# Substitutions in a minibinder against a bacterial pyrophosphokinase

Target sequence: MQGETKVVNSRFCDVVIALGSNQGDRRAHLAYAISALESLFTEVRASPFVETVPEGVGGQPEFLNGVVVGLTALLPQDVMKALLEIEKERGRLRPYPGAPRTLDLDLILLGSCMFENKQVQVPHPRFRQRRFVLEPLVGIAPELVDPVTGSTMSELLSCLNRPLR

Starting binder sequence: QSEISELLEQYEKMYKRNKKMFAKSKKKSHVRSFERFFNFVEKNLDGYLDEMSPEERKRYEKLMKELEKYLEELKRRVQ

Predicted complex (target, then binder):
């Protein structure tokens, strides 16, 4: 559970969701997801959406990406359950690896929670290398802290921008 | 203010916000969103039932009854 830190909303902590779509009406898929998340979280803020070009060989559709920040009292596994339900509501099927992604929803952060089981890992294991997560996140919540590194989102983006030695 | 009272207050605010968001909605997707909200509120508050004061219990029972009634209203709008 949470530590002894004084909390105005004692059970509520920051939740960060990354959103992506590379199939169909991408804006409609992301808008649907944000509306669904506004029902579950309070104080919801959404970043602008940005297009990202997939790395590697061509032929893959471009992603439209964004992030949502809000407050929730949900446990990590309950957040993940909600995300999977919302994805399914937009027709996300997993018939094979690399299938089209009408909607991707990833749990990035949940307060200071560090949790992993077969279904969910928070903080997300790869978000620190993902500019398409960090840039929009810094735009709306630069001060949020990664409990694994102790760094703010601003500091993580700065590290990502730093030239190699 | 107790931890339970703060949680009840936040869910009451979220309920009012959800009602406003769905005020004239006839979309099945909004029924699903509200049902998801209702289920998680119920799950989260059920863990505190034995710890609620009589006043908190009355507040909880009122909230849950209102959520249930509104969910049924949303369901009726789509059928």
């Amino acid at each position: 559970m949470q530590g002894e830190t004084k909390v105005v909303n004692s059970r509520f902590c920051d939740v960060v969701i990354a959103l992506g779509s590379n199939q169909g009406d991408r804006r409609a898929h992301l808008a649907y997801a944000i509306s669904a998340l506004e029902s579950l979280f309070t104080e919801v803020r959404a970043s602008p959406f940005v297009e990202t070009v997939p790395e590697g060989v061509g032929g893959q559709p471009e992603f439209l990406n964004g992030v949502v920040v809000g407050l929730t009292a949900l446990l990590p596994q309950d957040v993940m359950k909600a995300l999977l339900e919302i994805e399914k509501e937009r027709g996300r099927l997993r018939p094979y690896p690399g299938a089209p992604r009408t909607l991707d929803l990833d749990l990035i952060l949940l307060g200071s929670c560090m949790f992993e089981n077969k279904q969910v890992q928070v903080p997300h294991p790869r978000f620190r290398q993902r500019r398409f997560v960090l840039e929009p996140l810094v735009g709306i919540a630069p001060e949020l802290v990664d409990p694994v590194t102790g760094s703010t989102m601003s500091e993580l983006l700065s590290c990502l921008n730093r030239p190699l030695r | 203010q107790s931890e339970i009272s703060e949680l009840l207050e936040q869910y009451e605010k979220m309920y009012k916000r959800n009602k406003k968001m769905f005020a004239k909605s006839k979309k099945k997707s909004h029924v699903r969103s509200f049902e998801r909200f209702f289920n998680f509120v119920e799950k989260n508050l059920d863990g505190y039932l034995d710890e609620m004061s009589p006043e908190e219990r009355k507040r909880y029972e009122k909230l849950m009854k209102e959520l249930e009634k509104y969910l049924e209203e949303l369901k009726r709008r789509v059928q």

The target was bacterial 2-amino-4-hydroxy-6-hydroxymethyldihydropteridine pyrophosphokinase, an enzyme of folate synthesis. Its site combined a nonpolar surface, including Phe12, Leu40, Leu74 and Ala82, with polar Ser39 and the acidic residues Glu38, Asp78, Glu85 and Glu89.

The 79-residue binder met this site with two helices. On the first, Leu7, Gln10, Tyr11 and Met14 gathered around target Phe12, and Asn18 hydrogen-bonded to target Ser39. On the second, Phe40 lay against target Leu40 and Leu74, while Arg32, Arg36 and Lys43 formed salt bridges with the target's acids.

All structures and binding effects described here were computed, and none was measured. Each step began from the working design, meaning the best one up to that point.

## Step 1: Arginine in place of Glu6

Arginine in place of Glu6, on the binder's first helix, was predicted to diminish binding greatly. The glutamate had made no stable contact with the target, and the variant could not be placed reliably, so contacts did not explain the loss. The charge reversal may have been unfavorable near target Arg11. Glu6 was retained.

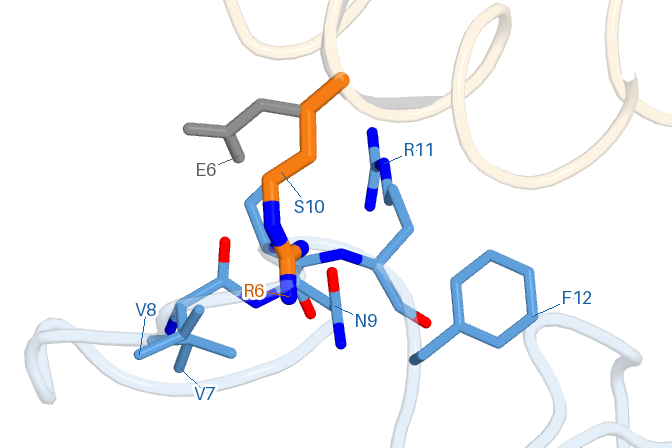
Arginine (orange) in place of binder Glu6 (gray), overlaid on the earlier pose, with target residues Val7 through Phe12 in blue. Only one of the repeated predictions is pictured each time, with dashes for its possible hydrogen bonds; a bond that most other predictions lack is treated as absent in the text.

## Step 2: Proline in place of Phe37

With proline in place of Phe37, on the binder's second helix, predicted binding diminished sharply. Phe37 had only grazed target Ser39 and Leu40, yet the variant had no dependable bound position. Losing the aromatic ring may have weakened the binder's own packing, and proline, which lacks a backbone amide hydrogen, may also have disrupted the helix. The substitution was dropped.

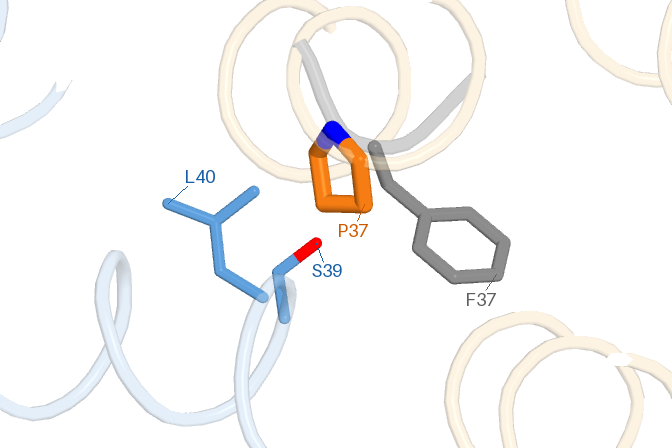
Proline in place of binder Phe37, overlaid on the earlier pose beside target Ser39 and Leu40.

## Step 3: Leucine in place of Phe22, tryptophan in place of Tyr48

Leucine in place of binder Phe22 and tryptophan in place of Tyr48 were together predicted to diminish binding. On the first helix, leucine lost the phenylalanine's faint contact with target Ser39. On the second, tryptophan reached target Ser10, where tyrosine had made no lasting contact. The backbone of binder Ser33 also lost its hydrogen bond to target Ser39. Neither substitution could be blamed alone, and neither was kept.

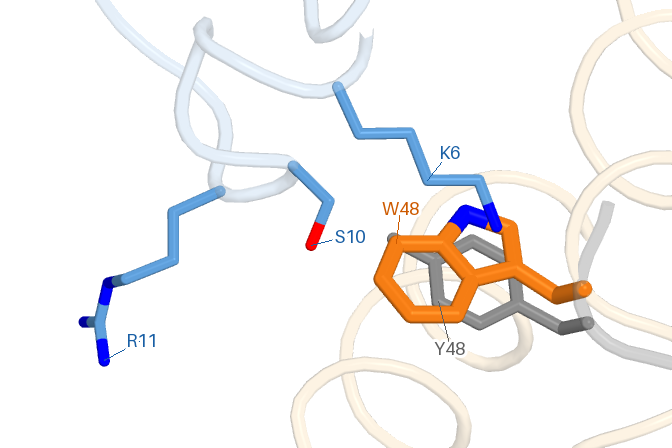
Tryptophan in place of binder Tyr48, with target Lys6, Ser10 and Arg11.

## Step 4: Isoleucine in place of Tyr11, leucine in place of Met14

Modelled binding was greatly diminished by isoleucine in place of Tyr11 and leucine in place of Met14, both on the binder's first helix. Ile11 lost the tyrosine's contact with target Phe12. Leu14 still met target Leu40 and Thr42 but no longer reached Phe12 or Phe41. The shorter, branched side chains probably covered target Phe12 less well, though their separate effects were unknown. Both were discarded.

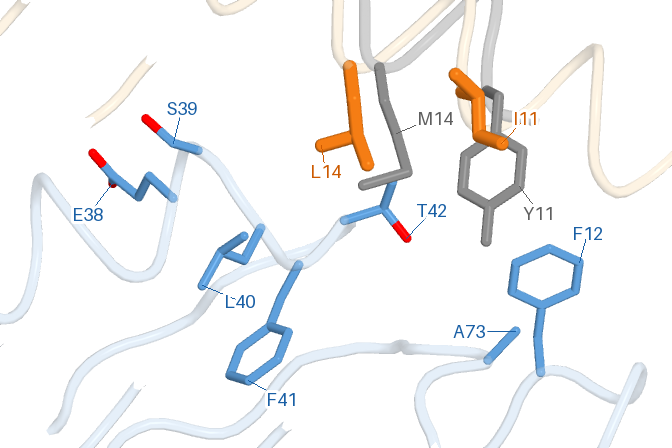
Isoleucine in place of binder Tyr11 and leucine in place of Met14, near target Phe12, Leu40, Phe41 and Thr42.

## Step 5: Lysine in place of Arg17

Lysine in place of Arg17, on the binder's first helix, was predicted to boost binding. Arginine had merely brushed target Glu38, whereas lysine hydrogen-bonded to the backbone of target Glu38 and Phe41. Since the charge was unchanged, the compact ammonium group probably fitted among the backbone carbonyls better than the broad guanidinium. Lys17 entered the working design.

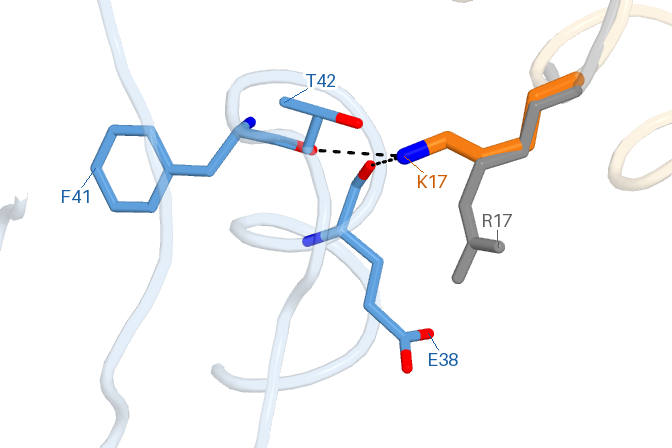
Lysine in place of binder Arg17, with target Glu38, Phe41 and Thr42.

## Step 6: Phenylalanine in place of Tyr11, leucine in place of Ser29

Combining phenylalanine in place of binder Tyr11 with leucine in place of Ser29 was predicted to diminish binding severely. In the working design, Tyr11 lightly touched target Phe12 and Ala73, and Ser29, on the second helix, rested against target Tyr32. Both substitutions removed a hydroxyl, but without a trustworthy model of the bound variant the cause stayed unclear. The pair was rejected.

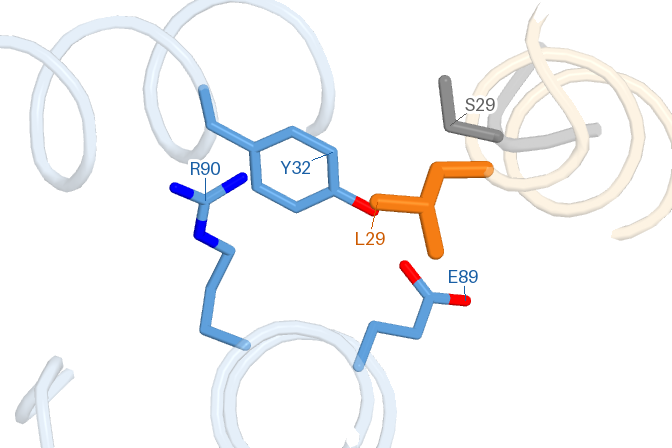
Leucine in place of binder Ser29, with target Tyr32, Glu89 and Arg90.

## Step 7: Glutamate in place of Ser29

Glutamate in place of binder Ser29 left predicted binding essentially unchanged. It lay against target Tyr32 as serine had, although binder Arg32 lost its hydrogen bond to that tyrosine. This end of the interface apparently tolerated a longer, charged side chain without benefiting from it. The working design kept serine.

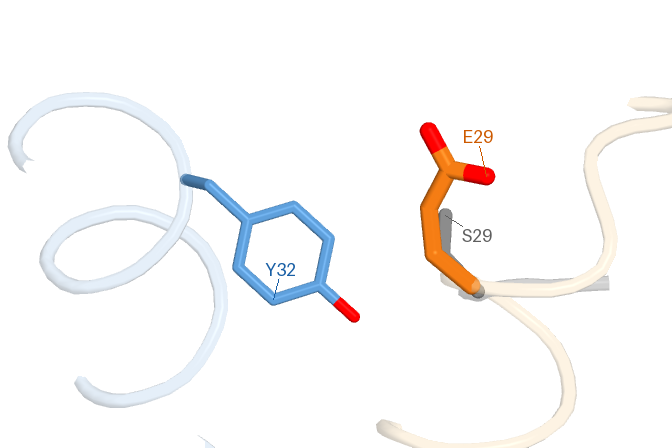
Glutamate in place of binder Ser29, beside target Tyr32.

## Step 8: Tyrosine in place of Phe22

Computed binding diminished with tyrosine in place of binder Phe22. The added hydroxyl turned a glancing contact with target Ser39 into a hydrogen bond, which may not have repaid the cost of taking that hydroxyl out of water. Together with step 3, this suggested a preference for the plain aromatic ring, and Phe22 stayed.

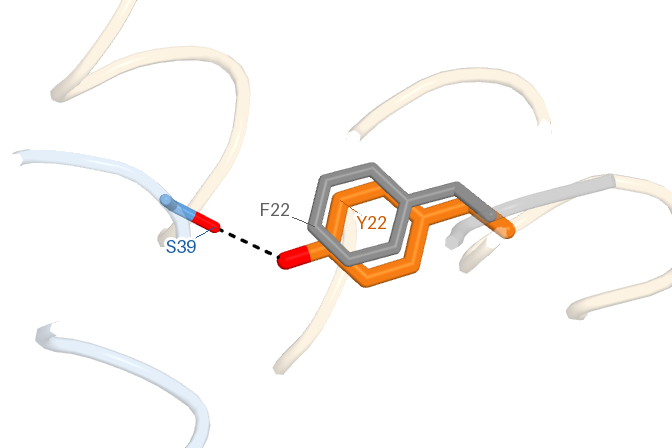
Tyrosine in place of binder Phe22, beside target Ser39.

## Step 9: Arginine in place of Met21, valine in place of Phe40

Arginine in place of binder Met21, paired with valine in place of Phe40, was predicted to boost binding. On the first helix, methionine had simply leaned on target Glu38. Arginine kept that contact, added a salt bridge to it, and hydrogen-bonded to target Ser39 and to the side chain and backbone of Ser35.

On the second helix, valine retained contact with target Leu40 and Leu74 but gave up Asp78 and Ala82. Binder Asn18 and Ser33 lost hydrogen bonds to the side chain of target Ser39. The arginine's polar network plausibly outweighed these losses, but neither substitution was tested alone. Both were carried forward.

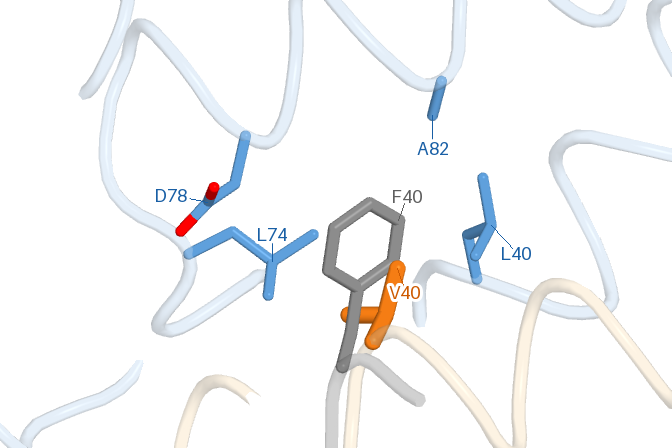
Valine in place of binder Phe40, with target Leu40, Leu74, Asp78 and Ala82.

## Step 10: Tyrosine in place of Leu7

Tyrosine in place of Leu7, on the binder's first helix, strongly diminished predicted binding. Leucine had sat against target Phe12, and tyrosine extended to Arg11 and Ala73 as well. Binder Asn18 regained its hydrogen bond to target Ser39, while binder Asn44 lost one to the backbone of target Ala73. The larger ring may have crowded these loops and shifted the binder. Leu7 remained.

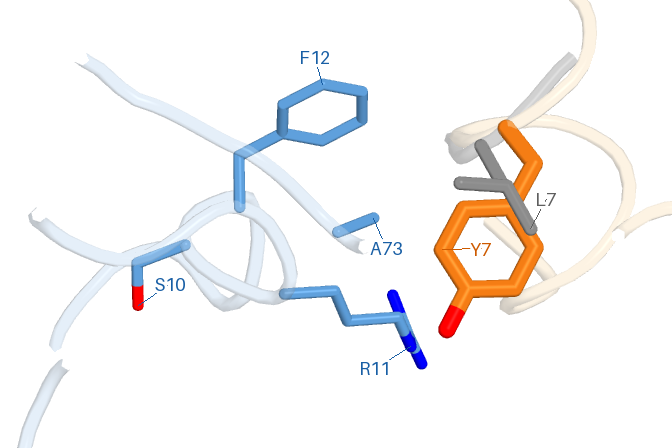
Tyrosine in place of binder Leu7, with target Ser10, Arg11, Phe12 and Ala73.

## Step 11: Threonine in place of Phe37

Binding was predicted to diminish greatly with threonine in place of binder Phe37. The ring's marginal contacts gave way to a hydrogen bond with the backbone of target Ser39, and the surrounding interface rearranged. Binder Met14 left target Phe12 for Ser39, and binder Asn18 switched from that serine's backbone to its side chain. Binder Gln10 gained a hydrogen bond to target Thr42, while binder Arg36 lost contact with target Ala82.

As with proline, the result suggested that the bulky ring held the binder's helices in position. Phe37 was kept.

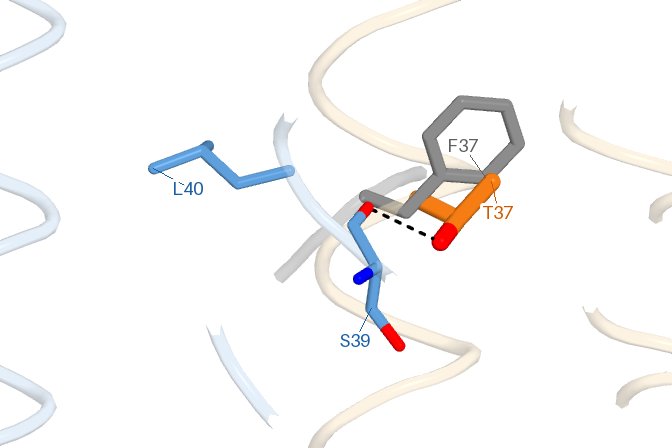
Threonine in place of binder Phe37, with target Ser39 and Leu40.

## Step 12: Glutamine in place of Met14

Glutamine in place of binder Met14 was predicted to diminish binding by a wide margin. Methionine had nestled against target Phe12, Leu40 and Phe41. Glutamine instead touched target Thr42 and hydrogen-bonded to the backbone of Ser39, Leu40 and Phe41. Like leucine earlier, it missed target Phe12, suggesting that the position needed both reach and nonpolar character. The working design retained methionine.

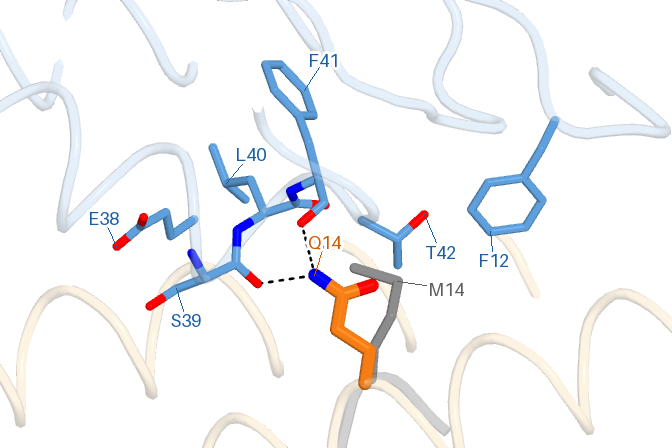
Glutamine in place of binder Met14, with target Phe12 and Glu38 through Thr42.

## Step 13: Arginine in place of Asn39

Predicted binding was boosted by arginine in place of Asn39, on the binder's second helix. Asparagine had no persistent partner on the target, but the longer arginine formed a salt bridge with target Glu85. It also approached the positive charge of target Lys81, a repulsion that the salt bridge apparently outweighed. Arg39 joined the working design.

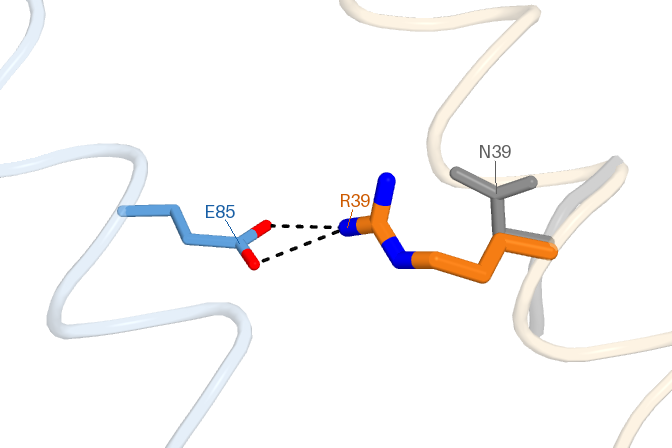
Arginine in place of binder Asn39, beside target Glu85.

## Step 14: Tyrosine in place of Arg36

With tyrosine in place of Arg36, on the binder's second helix, modelled binding diminished steeply. Arginine had lain along target Leu40, Ala82 and Ile86 while forming salt bridges with Glu85 and Glu89. No reliable complex emerged for the variant. A rigid, neutral ring presumably could not serve both the nonpolar surface and its acidic rim, and Arg36 stayed.

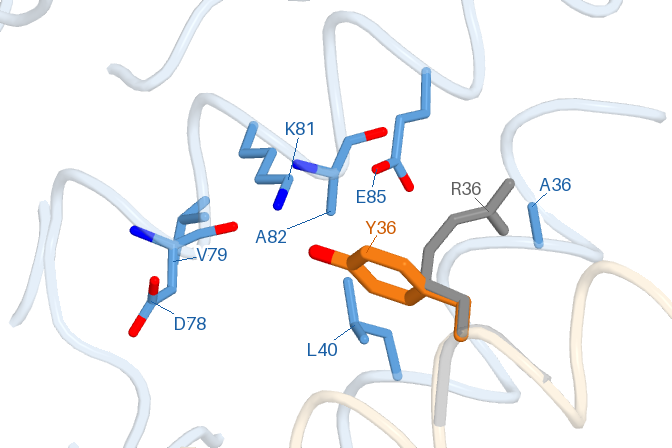
Tyrosine in place of binder Arg36, overlaid on the earlier pose near target Leu40, Lys81, Ala82 and Glu85.

## Step 15: Proline in place of Arg21

Proline in place of binder Arg21 was predicted to diminish binding greatly. The salt bridge to target Glu38 and the hydrogen bonds to Ser35 and Ser39 disappeared, with no stable contact replacing them. Proline may also have distorted the first helix. Binder Arg39 no longer sat close to target Lys81, but any relief was evidently insufficient. Arg21 was retained.

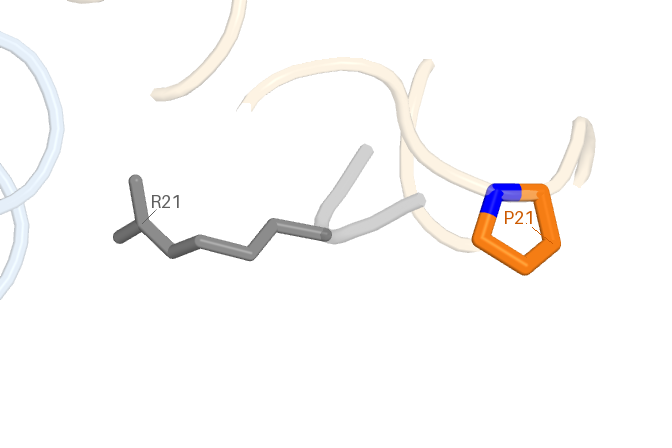
Proline in place of binder Arg21, with the earlier binder overlaid on the new pose and no target residue near enough to be drawn.

## The resulting design

Best design overall: QSEISELLEQYEKMYKKNKKRFAKSKKKSHVRSFERFFRVVEKNLDGYLDEMSPEERKRYEKLMKELEKYLEELKRRVQ

This binder carried lysine in place of Arg17, arginine in place of Met21, arginine in place of Asn39 and valine in place of Phe40. Together they were predicted to boost binding greatly over the start, and the interface was modelled with confidence. Binder Tyr48 now hydrogen-bonded to target Arg11, whereas the hydrogen bonds first seen for Lys17 were no longer among the steady contacts.

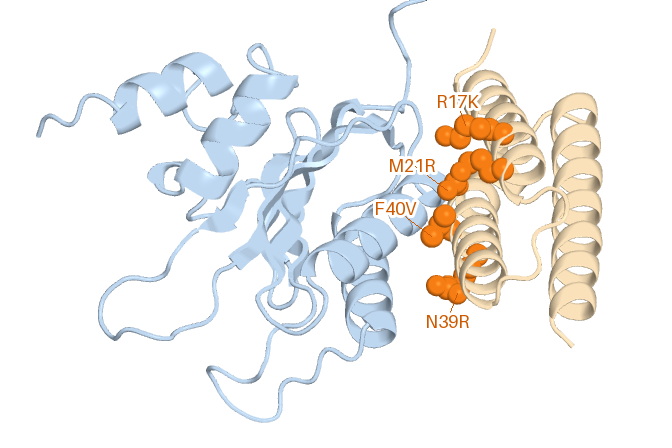
The whole final complex, with the target in pale blue, the binder in pale orange and the side chains that differ from the start as orange spheres.

## What this target wanted from a binder

The predictions favored a nonpolar center. Binder Leu7, Gln10, Tyr11 and Met14 surrounded target Phe12, with position 14 apparently needing a long, flexible, nonpolar side chain and position 7 preferring leucine to tyrosine. Valine at position 40 sufficed against target Leu40 and Leu74, at least alongside binder Arg21.

Around that center, they favored long, positive side chains facing the target's acids: binder Arg21 at Glu38, Arg32 at Glu89, Arg36 at Glu85 and Glu89, Arg39 at Glu85, and Lys43 at Asp78. Lysine was preferred to arginine at binder position 17, and binder Asn18 and Asn44 supplied hydrogen bonds to the target's backbone.

They disfavored proline in either contacting helix, arginine at binder position 6, and the tested replacements of binder Arg36, Phe22 and Phe37, even though those phenylalanines hardly met the target. New hydrogen bonds at binder positions 14, 22 and 37 did not make up, in predicted binding, for giving up the original nonpolar side chains.